The target is an HTH TetR-type domain-containing protein from Gammaproteobacteria. The site was a mostly helical surface with adjoining loops, where nonpolar side chains lay among charged and polar ones.

Target sequence: MDKKSLLIETSLKLFYQDGIHAVGINHILATSGVAKKTLYNHFETKEALIQACVIERDKRFMNWLSQACQHAHSTSQFIEFFFNALDDWINNRVQALGEFRGCFFVNTSAEYSDLDNPIFQQCLQHKLKVKTYIENSLSAFTNDIGECQQLTDQLILLKEGVINSAFIMQDKQAALKAMKILKLSV

The starting design was a 70-residue minibinder: DEEIDRLLARVEEVAERSSNPSKVQHLRKLASLLRESAASGDPVFAGPIPRLMQKIRQLIAELEEEIAQQ

The binder's second and third helices lay along the target's stretch from Lys129 to Ile145, and the third also reached target Met62, Ser66 and Gln70. All structures and binding effects described here were computed, and none was measured. Each variant was made from the best design so far, the template, and compared with it.

The first variant combined L33R in helix 2 with V44M in helix 3, and its predicted affinity was lower. Binder Leu33 had rested against target Asn136, and Val44 against target Met62, Ser66 and Tyr133. The variant could not be placed reliably, so its contacts were unknown. Either the new charge or the longer side chains may have fitted poorly, and neither edit was kept.

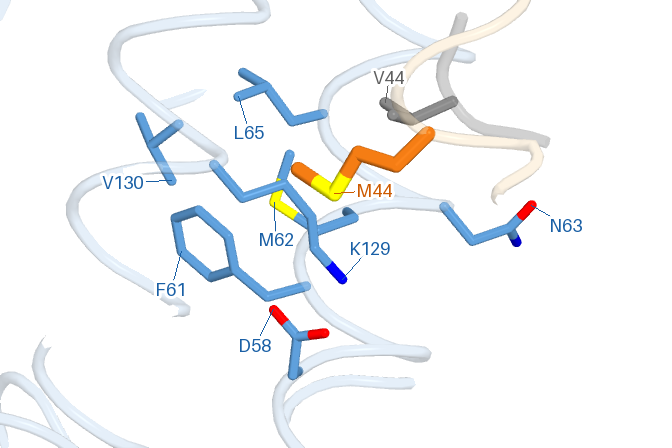
V44M, with the variant laid onto the earlier pose, showing the old side chain in gray, the new one in orange and target residues, including Met62 and Lys129, in blue. Here and below, any dashes link polar atoms that lie close in one sampled model; a bond that most other predictions lack is treated as absent in the text.

K29Y, in helix 2, gave a much higher predicted affinity. The lysine had formed a salt bridge with target Glu135 and touched Ile145. The tyrosine hydrogen-bonded to that glutamate and lay against target Glu135, Ile145, Cys148 and Gln149. A broad ring with a polar tip apparently suited this mixed surface, outweighing the loss of the salt bridge and of binder Arg51's contact with target Phe141. This variant became the template.

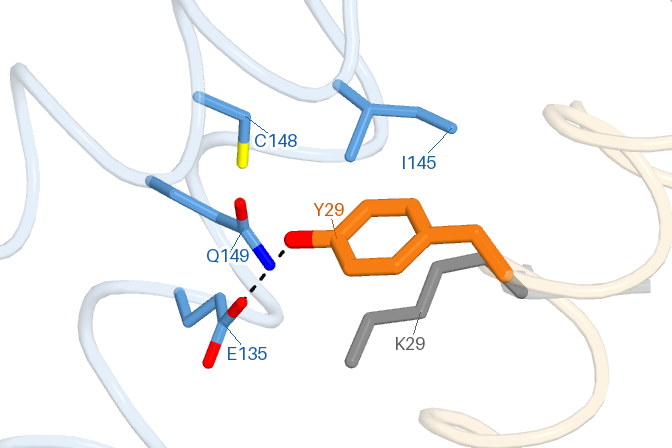
K29Y beside target Glu135, Ile145, Cys148 and Gln149.

V44L was strongly disfavored by the calculation. Leucine retained valine's contacts with target Met62 and Tyr133 and also reached Lys129. Among other shifts, binder Asp42 lost its packing against that lysine and Tyr29 its packing against target Glu135, while binder Phe45 gained target Asn136. The longer, differently branched side chain may have disturbed how its neighbors sat, despite being nonpolar too. Val44 stayed.

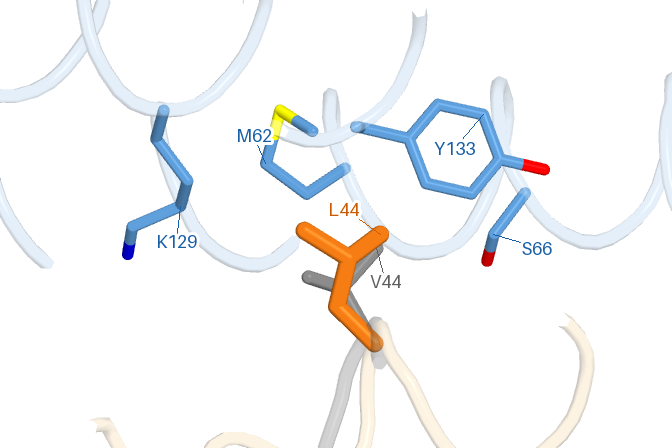
V44L among target Met62, Ser66, Lys129 and Tyr133.

Pairing H26Q with L33Y in helix 2 had a large negative predicted effect. In the template, His26 touched target Asn143 and Leu33 touched target Glu135. No dependable binding arrangement emerged for the variant. A bulky ring at position 33 might have crowded the target helix, but its effect could not be separated from the glutamine's. Both edits were dropped.

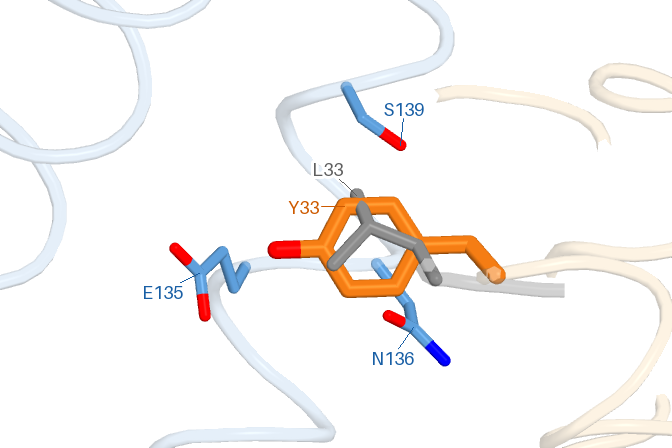
L33Y near target Glu135, Asn136 and Ser139.

With L30E and D42E together, predicted affinity was much lower. Binder Leu30, in helix 2, had only grazed target Ser139, while Asp42, in the loop before helix 3, formed a salt bridge with target Lys129 close to target Asp58. The variant's placement was uncertain. A charge at position 30 could have been costly to bury, or the longer acid at 42 could have spoiled the salt bridge's geometry. The template was unchanged.

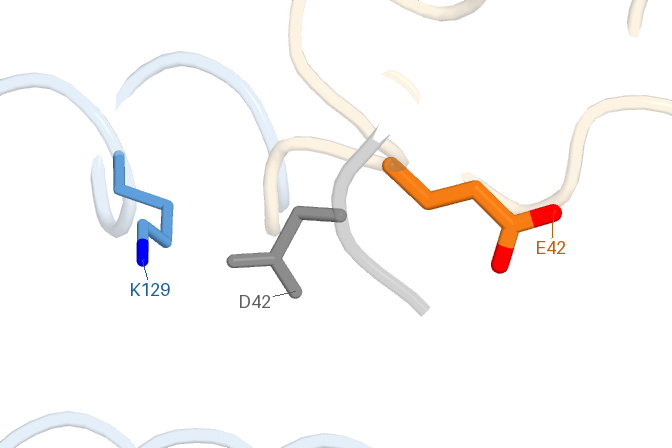
D42E and target Lys129, with the variant laid onto the earlier pose.

The calculation favored H26L. Like the histidine, the leucine met target Asn143, but it also reached target Ile145. A nonpolar side chain plausibly made a better partner for that isoleucine, which binder Tyr29 also touched. Leu26 was carried forward.

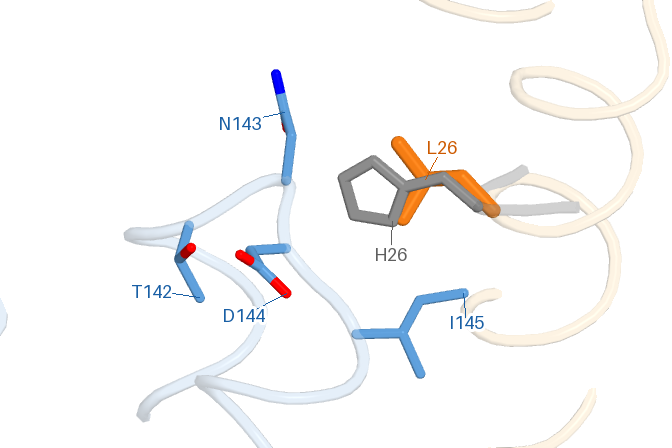
H26L beside target Thr142, Asn143, Asp144 and Ile145.

S32G, in helix 2, left predicted affinity about the same. Neither serine nor glycine made a lasting contact with the target, which fitted the neutral result. Glycine tends to loosen helices, and binder Leu26 lost its contact with target Ile145, but no clear cost appeared. The template kept Ser32.

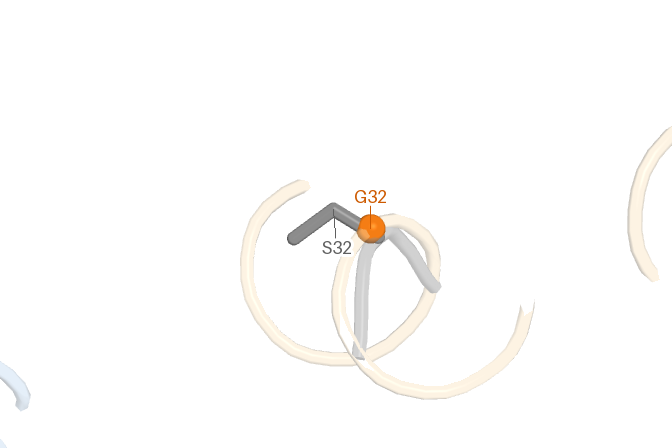
S32G, with no target residue close enough to be drawn.

The predicted effect of Y29D was strongly negative. The edit removed the tyrosine that had hydrogen-bonded to target Glu135 and covered Ile145, Cys148 and Gln149, and the binder could no longer be positioned with confidence. Aspartate was probably too short to span this patch. It would also have presented a negative charge to the target glutamate, where lysine and tyrosine had each offered a partner. Tyr29 remained.

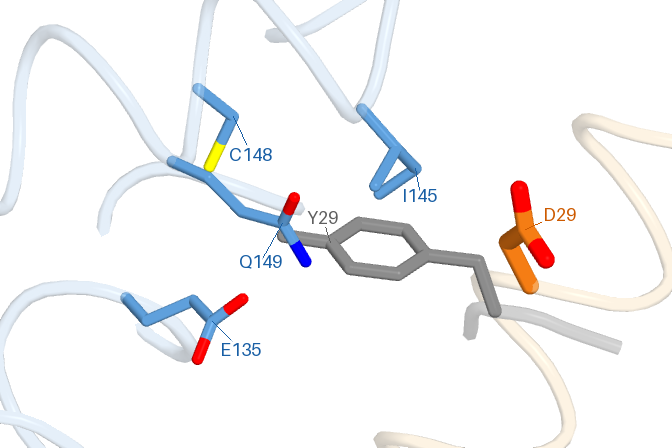
Y29D with target Glu135, Ile145, Cys148 and Gln149.

F45V, in helix 3, lowered predicted affinity. The phenylalanine had lain across target Lys129, Thr132 and Tyr133. Valine lost the contact with Tyr133, although a backbone hydrogen bond to target Asn136 appeared. Binder Glu36 also lost its hydrogen bond and packing with target Thr132, and Tyr29 lost touch with target Cys148. New contacts from binder Leu30, Pro48 and Lys55 apparently did not make up for the missing ring, and the edit was discarded.

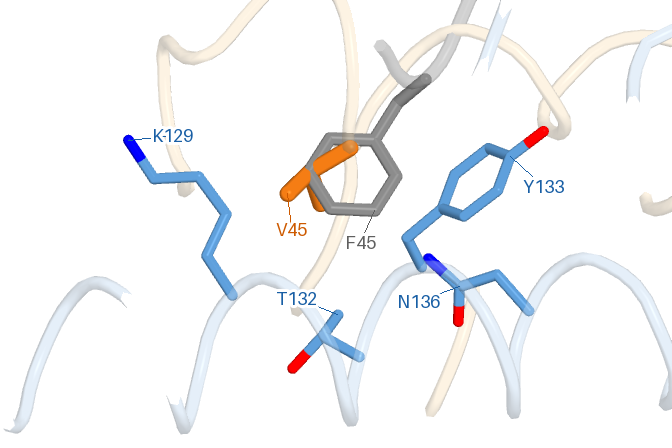
F45V against target Lys129, Thr132, Tyr133 and Asn136.

K55R, farther along helix 3, was disfavored by the calculation. Lysine had hydrogen-bonded to target Asn143 and to the backbone of Ser139 and Thr142. Arginine made similar bonds, with target Ala140 replacing Ser139. Lysine's compact tip may have fitted this helix end better, but the contacts did not clearly explain the result. Lys55 was retained.

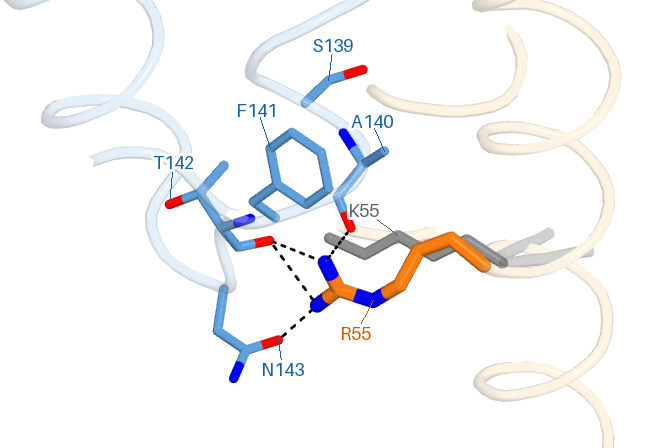
K55R alongside target Ser139, Ala140, Phe141, Thr142 and Asn143.

For F45S, predicted affinity was much lower. Serine only brushed target Lys129, Thr132 and Asn136, and the ring's contact with Tyr133 was gone. Binder Glu36 again let go of target Thr132, and Leu26 of target Ile145. The order of phenylalanine, then valine, then serine suggested that this position depended on nonpolar bulk. Phe45 stayed in the template.

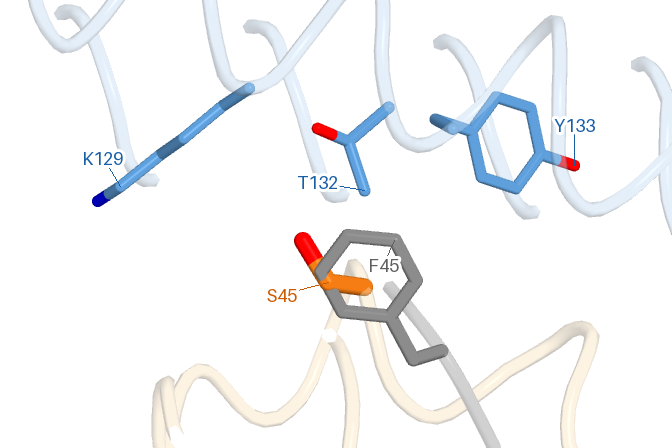
F45S facing target Lys129, Thr132 and Tyr133.

L52M, in helix 3, had a positive predicted effect. Leucine had made only glancing contact with target Asn136 and Ser139, whereas methionine settled against Asn136. Binder Leu30, Val44 and Arg51 gained contacts with target Ser139, Lys129 and Phe141, respectively, while Leu26 lost target Ile145 and Glu36 lost target Thr132. The flexible, unbranched side chain may have let helix 3 sit more comfortably. Met52 joined the template.

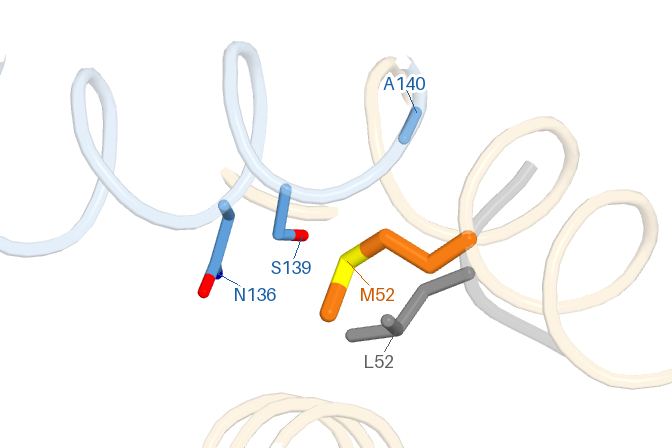
L52M near target Asn136, Ser139 and Ala140.

L30V and S37A, made together in helix 2, raised predicted affinity. Binder Leu30 had rested on target Ser139, and Ser37 had hydrogen-bonded to target Asn136. Their smaller replacements only skimmed the same partners, so the contacts did not explain the gain. Reduced crowding or alanine's preference for helices might have helped, but neither edit was tested alone. Both were carried forward.

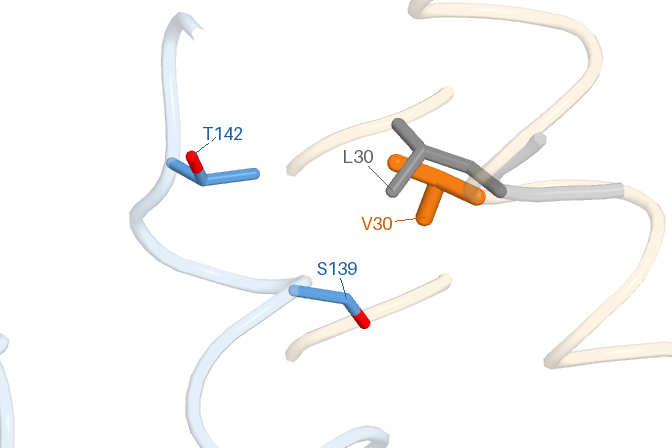
L30V beside target Ser139 and Thr142.

The calculation strongly disfavored the loop edit D42Q. Aspartate had lain against target Lys129 and formed a salt bridge with it. The neutral glutamine held no consistent target contact, and the binder adopted a different pose. This suggested that the charge pair helped to locate the binder on the site. Asp42 was kept.

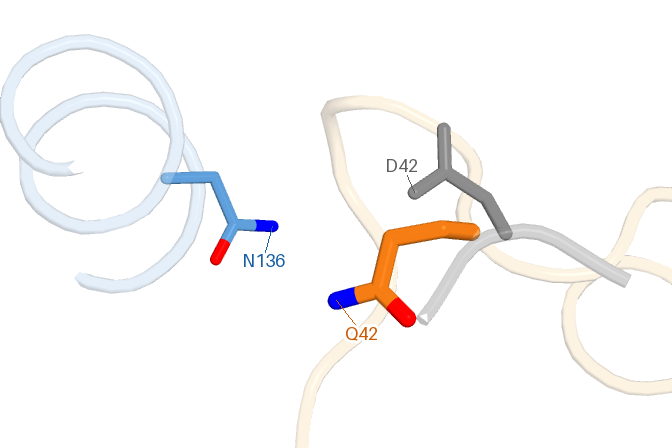
D42Q and target Asn136, with the old binder laid onto the new pose.

Combining V44I and P48E in helix 3 gave a lower predicted affinity. Isoleucine kept valine's contacts with target Met62 and Lys129 but lost Tyr133. Glutamate kept proline's contacts with target Tyr133 and Asn136, adding a hydrogen bond to Tyr133 and a contact with Ser137. Binder Asp42 lost its packing against target Lys129, as it had with V44L. Extra bulk at 44 or a partly buried charge at 48 could have been responsible, and neither edit was adopted.

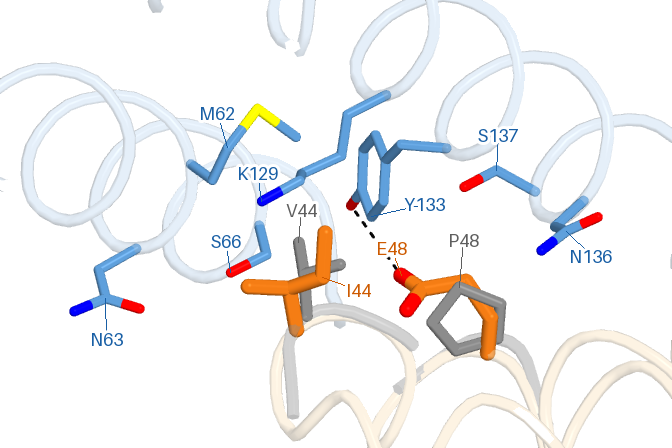
V44I and P48E among target residues including Met62, Lys129, Tyr133, Asn136 and Ser137.

The best design therefore carried H26L, K29Y, L30V, S37A and L52M. Its predicted affinity was much higher than the starting design's, and its interface was modelled with confidence.

Final sequence: DEEIDRLLARVEEVAERSSNPSKVQLLRYVASLLREAAASGDPVFAGPIPRMMQKIRQLIAELEEEIAQQ

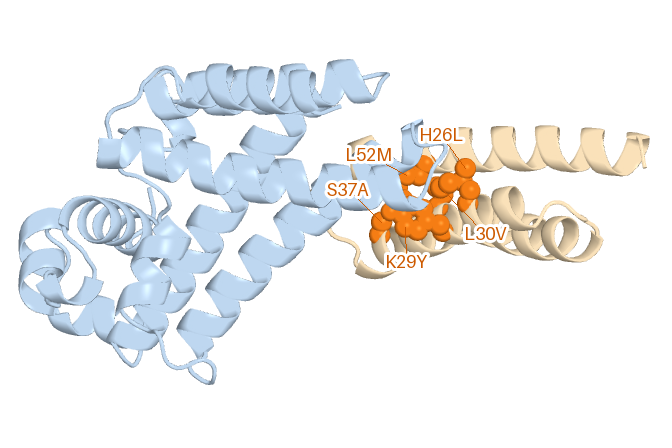
The whole final complex, with the target in pale blue, the binder in pale orange and the side chains that differ from the start as orange spheres.

Against this target, the predictions favored aromatic side chains at binder positions 29 and 45. Tyr29 bonded to target Glu135 while covering Ile145, Cys148 and Gln149, and Phe45 lay over target Thr132 and Tyr133. They also favored aspartate at 42 to pair with target Lys129, a compact valine at 44 beside target Met62 and Tyr133, and lysine at 55 to bond with the target loop at Thr142 and Asn143. Leucine at 26, methionine at 52 and the combination of Val30 and Ala37 further raised predicted affinity.

The predictions disfavored shrinking either aromatic residue, neutralizing Asp42, and even the conservative edits V44L and K55R. Larger residues at 33, glutamine at 26, methionine or isoleucine at 44, and glutamate at 30, 42 or 48 appeared only in disfavored pairs, so the computed case against each was less certain.